Researcher: The target is 4a-hydroxytetrahydrobiopterin dehydratase from Myxococcota.

Target sequence: MAKKVDDDAIAAFLKGAEDWSREGDSIVRDFKAASDRDAVRAIGRIADLAIGANHHPELTWVYDSLHIVLSTHDVGGLTKKDLHLAGCIDDVLADTPSA

Starting binder: SIIEKYLLKASEIRKGFVEYFSIRLGVPIDIMYIILRVRVKKGNIARELVKTISFKSEEELEKGFKEFLKELEKFLKEFKEEVK

Predicted complex (target, then binder):
Amino acid sequence: MAKKVDDDAIAAFLKGAEDWSREGDSIVRDFKAASDRDAVRAIGRIADLAIGANHHPELTWVYDSLHIVLSTHDVGGLTKKDLHLAGCIDDVLADTPSA
Amino acid sequence: SIIEKYLLKASEIRKGFVEYFSIRLGVPIDIMYIILRVRVKKGNIARELVKTISFKSEEELEKGFKEFLKELEKFLKEFKEEVK
């Protein structure tokens, strides 16, 4: 059911979403929260988004820093779910105190 | 949320040798997963704790996290002794 998006769609997304970059079959974003408590709160909110969207970010968390990876392993690349979730994650992080 | 609650608890017991936590969330079919990875390193010694929590309810999620915290505490204590 999920379809891999083409490179033009990815490029268009990245033009409007400057905090994300492409890493092979994934898009990645780094974020440094104002505190590790702020980082954990963001993780919880991102997890709630992922459950609601039935889609899977990978989050690496070290103190106040997050590294976020989105991909759709089933298709070996990116889908519309990845790009939509990236936008929702941007909204969470915009509302998260940052360093 | 339950995830936020238990990650805060994990943060309170982690040590300075924790290199990272990694969280992967999955809802592949009719069951949800959380895969938790904790990597520790000091000098040439590195170890990793991996816990998968599969759950259909908040009760199962909370039970999984309670188990993770116990395993984490033991893992960190053992690593600290190993690298002492």

Modeller: All structures and outcomes here are computed predictions, untested by experiment.

Researcher: In the binder, L7 rests against target I43 and W61, R14 salt-bridges target D36 and contacts W61 and Y63, and G26 grazes target H56. Is L7Y/R14L/G26S predicted to bind more strongly?

Modeller: No, it appears weaker, and cannot be placed reliably. Tyrosine may crowd the leucine's site, and L14 cannot form a salt bridge.

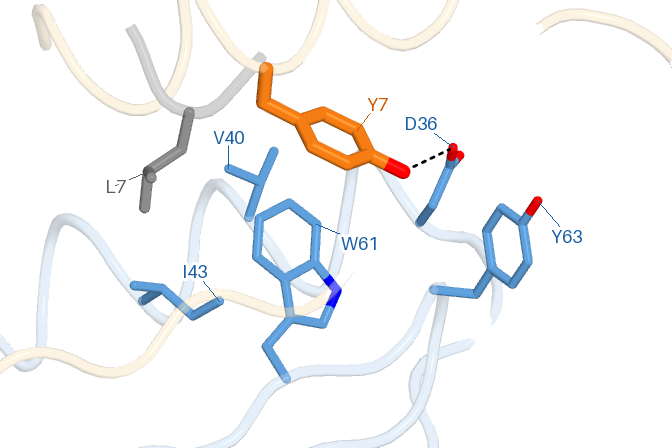
L7Y near target I43 and W61, with the old side chain gray, the new one orange and target residues blue. Throughout, dashed lines are the polar contacts of just the one model drawn; the description keeps to bonds found in a majority of the models.

Researcher: Binder L7 meets target I43 and W61, while strand residues Y20 and L25 meet target T60 and A47. What affinity change is expected for L7V/Y20P/L25K?

Modeller: A decrease, with an uncertain binding position. Proline could distort the strand, while valine shortens one nonpolar contact and lysine brings charge to another.

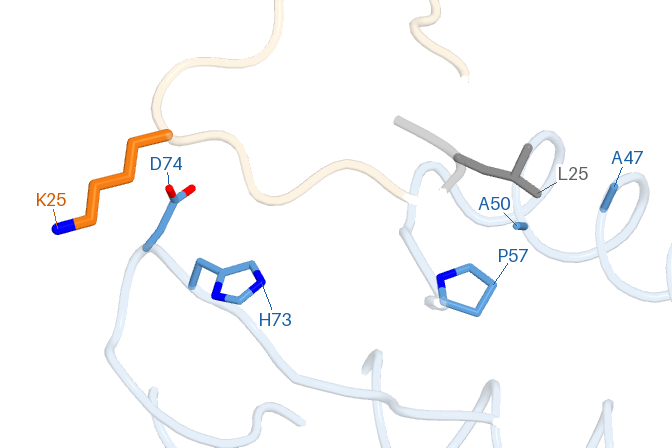
L25K, overlaid on the earlier pose, near target A47, A50 and P57.

Researcher: Binder loop residue K15 just brushes target Y63. Is K15R predicted to bind worse than the current lead, still the starting design?

Modeller: No, they're comparable, so K15 stays. Arginine finds no lasting partner, suggesting a peripheral position, though binder S11 loses its hydrogen bond to target D36.

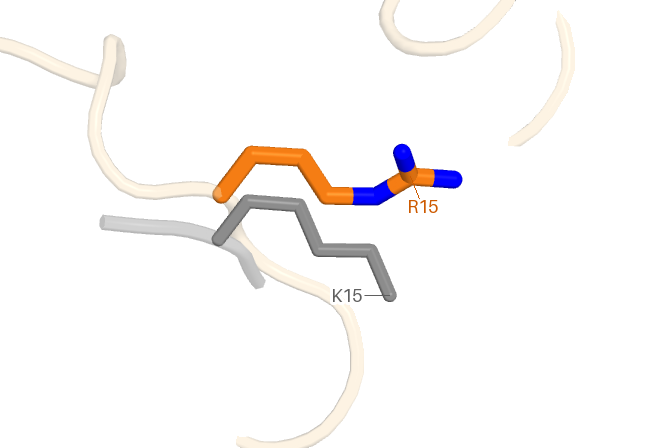
K15R, with no target residue close enough to draw.

Researcher: Binder F21 lies against target W61 and hydrogen-bonds to it backbone to backbone; L25 contacts target A47. Does F21V/L25F compromise recognition?

Modeller: No, predicted recognition improves, making this the current lead. V21 keeps both interactions, and F25 reaches target A47, A50, P57 and L59. The ring probably fills that nonpolar patch better, though neither substitution is isolated. Binder S11 again loses its bond to target D36.

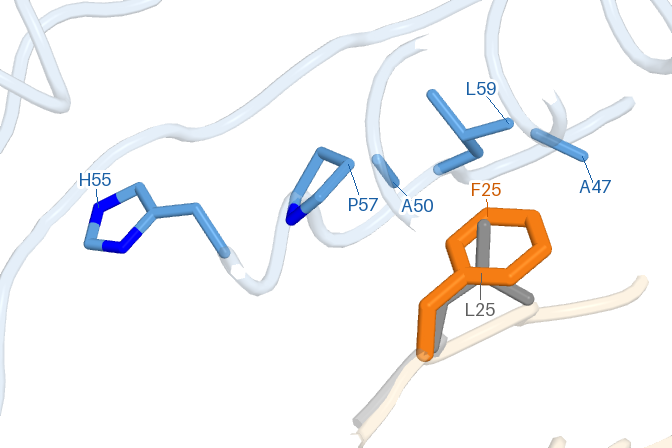
L25F among target A47, A50, P57 and L59.

Researcher: Binder L7, in the first helix, now touches target V40, I43 and W61; Y20 touches target T60. Would you expect L7F/Y20H to destabilise the complex?

Modeller: Yes, severely; no dependable arrangement emerges. Phenylalanine may be too bulky there, or histidine may cover T60 poorly.

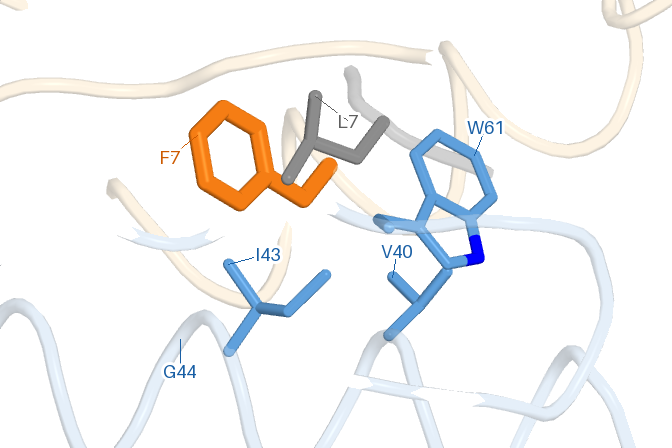
L7F beside target V40, I43 and W61.

Researcher: Binder E4 contacts target V40 and R41, and M32 contacts target I51. Binder I23 meets target I43 and pairs backbones with target L59. Is E4K/I23K/M32I predicted to bind more strongly?

Modeller: No, far more weakly, without a settled position. K4 could repel R41, and K23 probably puts charge into a hydrophobic contact.

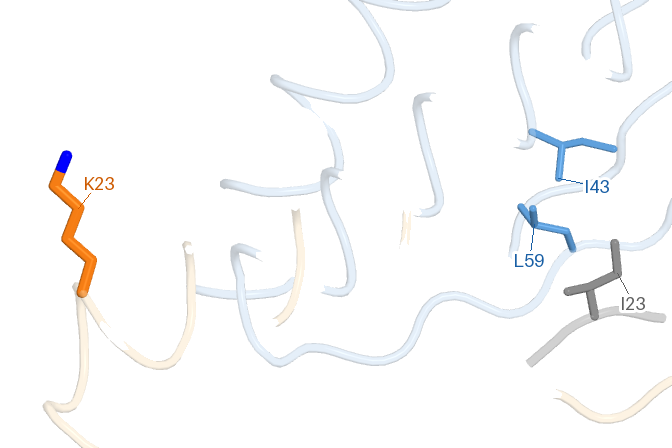
I23K, overlaid on the earlier pose, near target I43 and L59.

Researcher: Binder S1 skims target G44, R24 skims target P57, E58 and H73, and P28 has no regular partner. What affinity change is expected for S1N/R24S/P28V?

Modeller: An increase, and all three carry forward. N1 nestles against target G44 and hydrogen-bonds to its backbone and to D48. Binder S24 and V28 make little or no contact, so the amide plausibly helps, though they could affect the fold.

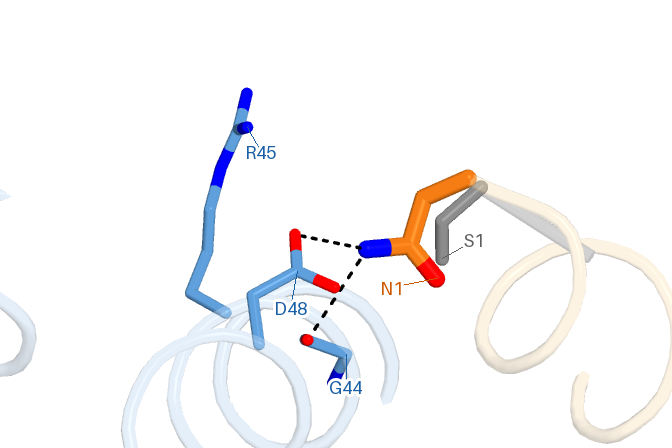
S1N beside target G44, R45 and D48.

Researcher: Binder I23 touches target I43 and bonds to L59's backbone. Is I23V predicted to bind worse than the current lead?

Modeller: Yes, worse. The backbone bond survives, but the I43 contact goes. One carbon shorter, valine apparently cannot reach.

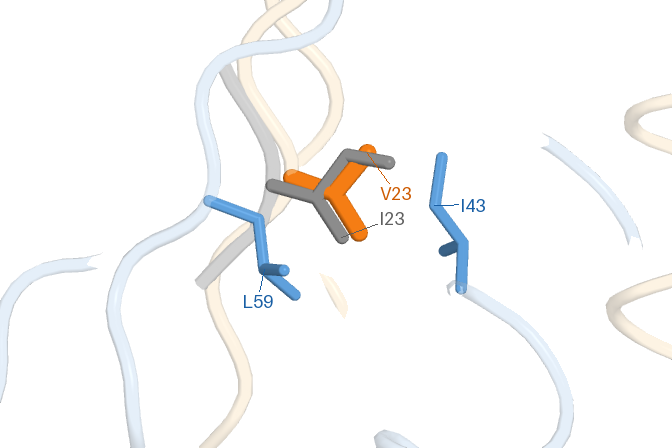
I23V near target I43 and L59.

Researcher: Binder N1 bonds to target G44 and D48, and I23 meets target I43 and L59. Does N1S/I23R compromise recognition?

Modeller: Yes, predicted recognition suffers badly, and the placement is unreliable. Serine appeared in earlier leads, so I suspect arginine's charge against nonpolar I43 more, although losing the amide may contribute.

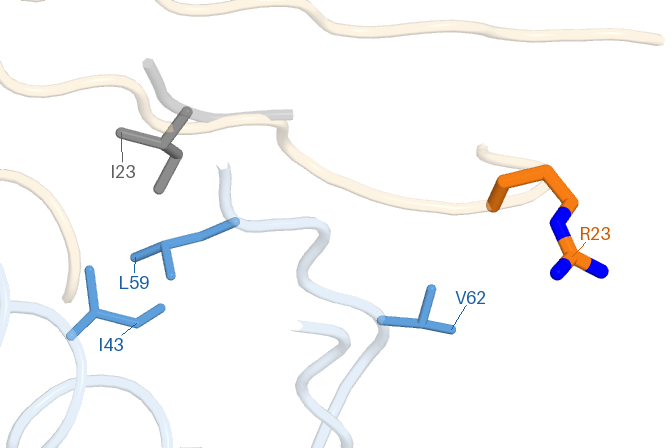
I23R, overlaid on the earlier pose, near target I43, L59 and V62.

Researcher: Binder F25 covers target A47, A50, P57 and L59, its backbone bonding to H56. Binder Y20 and M32 touch target T60 and I51. Would you expect Y20H/F25N/M32L to destabilise the complex?

Modeller: Yes, greatly, leaving no trustworthy pose. Small, polar asparagine probably leaves the ring's patch unfilled, though the other substitutions may share responsibility.

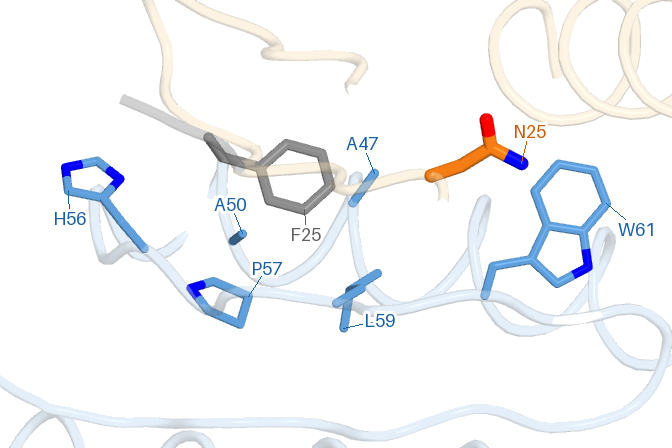
F25N, overlaid on the earlier pose, near target A47, A50, P57 and L59.

Researcher: Binder N1 hydrogen-bonds to target G44 and D48. Is N1V alone predicted to bind more strongly?

Modeller: No, much more weakly. V1 makes only a backbone bond to D48. Binder E4 and L7 lose target V40, and L7 also loses W61. Valine's side chain cannot hydrogen-bond, so asparagine may have been anchoring the helix.

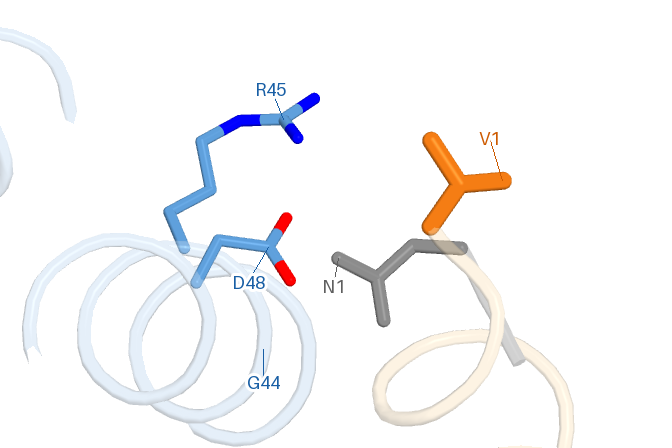
N1V beside target G44, R45 and D48.

Researcher: Binder L8 leans on target R37 and V40, Y20 on target T60, and I23 on target I43. What affinity change is expected for L8I/Y20G/I23Q?

Modeller: A large decrease, with no credible docking. Glycine may loosen the strand, and glutamine probably suits nonpolar I43 poorly. L8I's share is unknown.

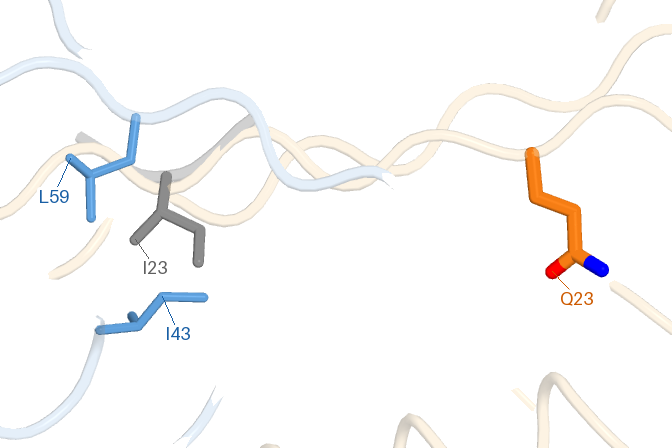
I23Q, overlaid on the earlier pose, near target I43 and L59.

Researcher: Binder V27 sits against N54 in a target loop. Is V27E predicted to bind worse than the current lead?

Modeller: No, it's better, and takes over as lead. Glutamate keeps that contact and adds a hydrogen bond to N54. A carboxylate can accept one from the amide, which likely explains the gain.

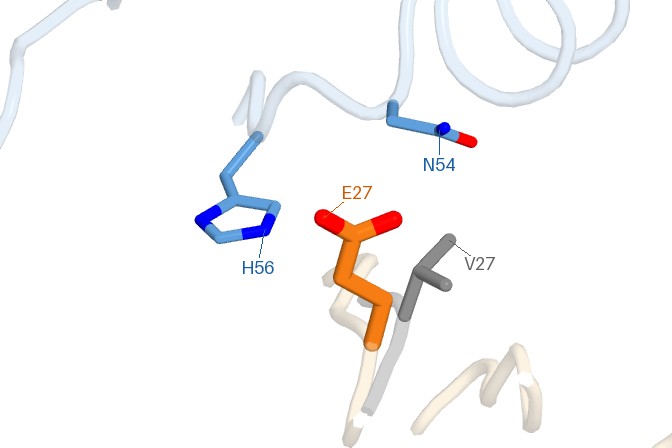
V27E beside target N54 and H56.

Researcher: Binder L7 contacts target V40, I43 and W61, L8 contacts target R37 and V40, and G26 grazes target H56. Does L7H/L8I/G26A compromise recognition?

Modeller: Yes, heavily in the prediction, which gives no firm placement. Histidine may be too polar for that site, and branched isoleucine generally suits helices less than leucine.

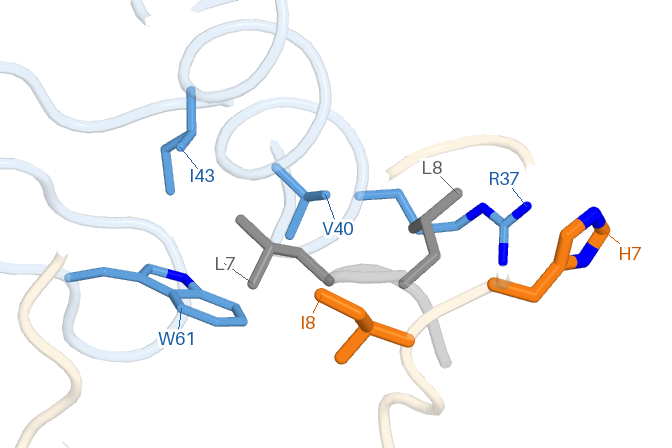
L7H/L8I, overlaid on the earlier pose, near target R37, V40, I43 and W61.

Researcher: Binder R14 now only skims target W61, V62 and Y63. Binder Y20 meets target T60, and F25 covers target A47, A50, P57 and L59. Would you expect R14Q/Y20G/F25Y to destabilise the complex?

Modeller: Yes, substantially. Q14 and G20 merely brush the target, and the T60 contact goes. Y25 touches target A47, H56 and P57, bonding to H56 through its backbone, but loses A50 and L59. Its hydroxyl may displace the ring, and glycine may weaken the strand.

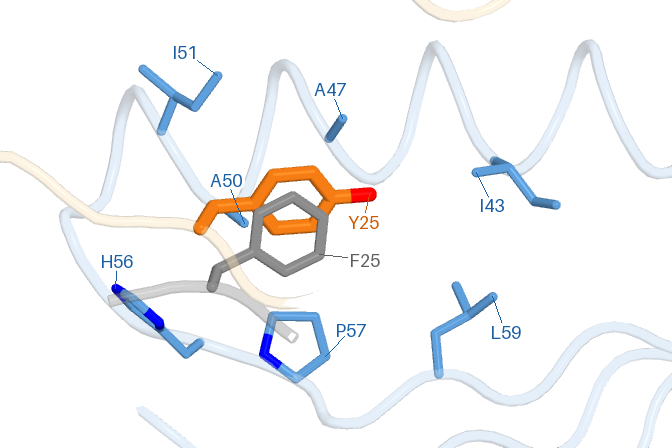
F25Y near target A47, A50, H56, P57 and L59.

Researcher: Binder E4 touches target R41, Y20 touches target T60, and F25 occupies the patch around target A47. Is E4W/Y20W/F25N predicted to bind more strongly?

Modeller: No, far more weakly, and its position is unresolved. Asparagine again probably underfills the patch, and either tryptophan could add crowding.

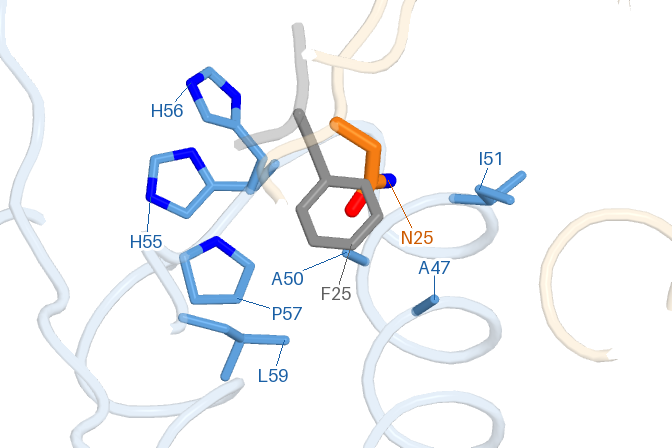
F25N near target A47, A50, P57 and L59.

Researcher: Binder R14 skims target W61 to Y63, I23 meets target I43 and L59, and F55 grazes target I51. What affinity change is expected for R14N/I23V/F55Y?

Modeller: A large decrease. Binder N14 has no steady partner, Y55 still grazes I51, and V23 keeps only its backbone bond. Binder I3 loses target A47, and E27 loses target N54. I23V was already unfavorable alone; the others may deepen the loss.

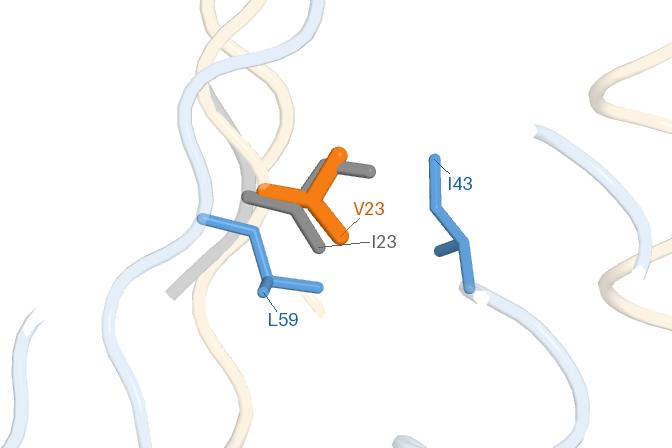
I23V near target I43 and L59.

Researcher: Binder M32 contacts target I51, while binder S54 and L61 have no consistent target partners. Is M32H/S54A/L61K predicted to bind worse than the current lead?

Modeller: No, it's better, and all three are kept. H32 retains I51, A54 stays clear, and K61 lightly touches target D48 and I51. Lysine might complement D48's charge, but the contacts don't clearly explain the gain.

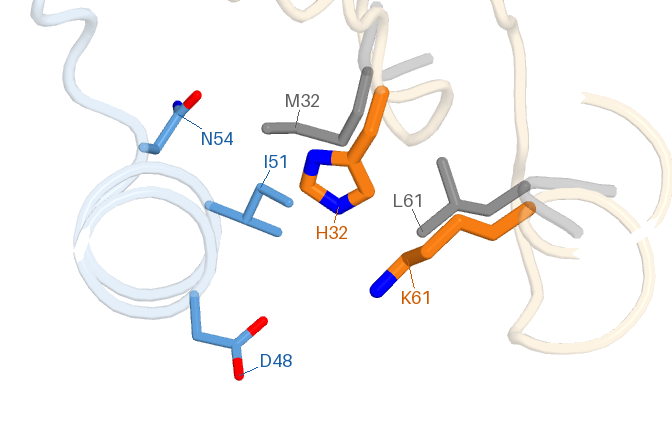
M32H/L61K near target D48, I51 and N54.

Researcher: Which design is best overall?

Modeller: That one, with a confidently modelled interface and far better predicted binding than the start. It carries S1N/F21V/R24S/L25F/V27E/P28V/M32H/S54A/L61K.

Final binder: NIIEKYLLKASEIRKGFVEYVSISFGEVIDIHYIILRVRVKKGNIARELVKTIAFKSEEEKEKGFKEFLKELEKFLKEFKEEVK

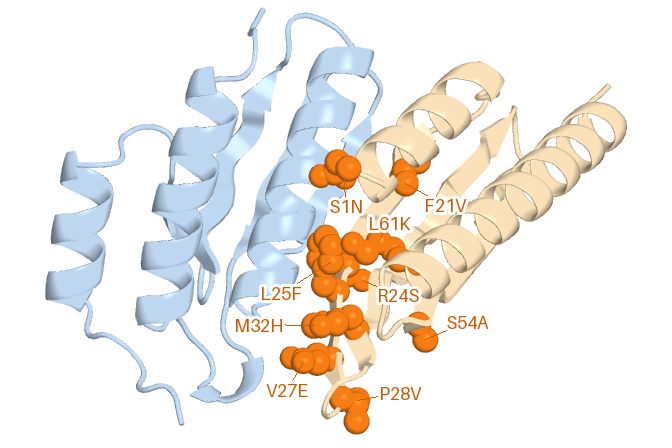
The final complex, with the target pale blue, the binder pale orange and side chains that differ from the start as orange spheres.

Researcher: What does this target want from a binder?

Modeller: The predictions favor a strand paired to target L59 and W61 through the backbones of binder V21 and I23, with snug nonpolar contacts alongside. Binder position 23 suits isoleucine, which reaches target I43. Position 25 suits phenylalanine, over target A47, A50, P57 and L59. On the binder's helix, leucines 7 and 8 cover target V40 and its neighbors.

At the edges, they favor hydrogen bonding: binder N1 to target G44 and D48, and binder E27 to target N54. The final binder also keeps R14 salt-bridged to target D36, E4 against target R41, Y20 against target T60 and H32 against target I51.

They disfavor valine at binder positions 1 and 23. Less certainly, since these came in combinations, avoid polar or charged side chains at 23 and 25, and replacing L7 or Y20.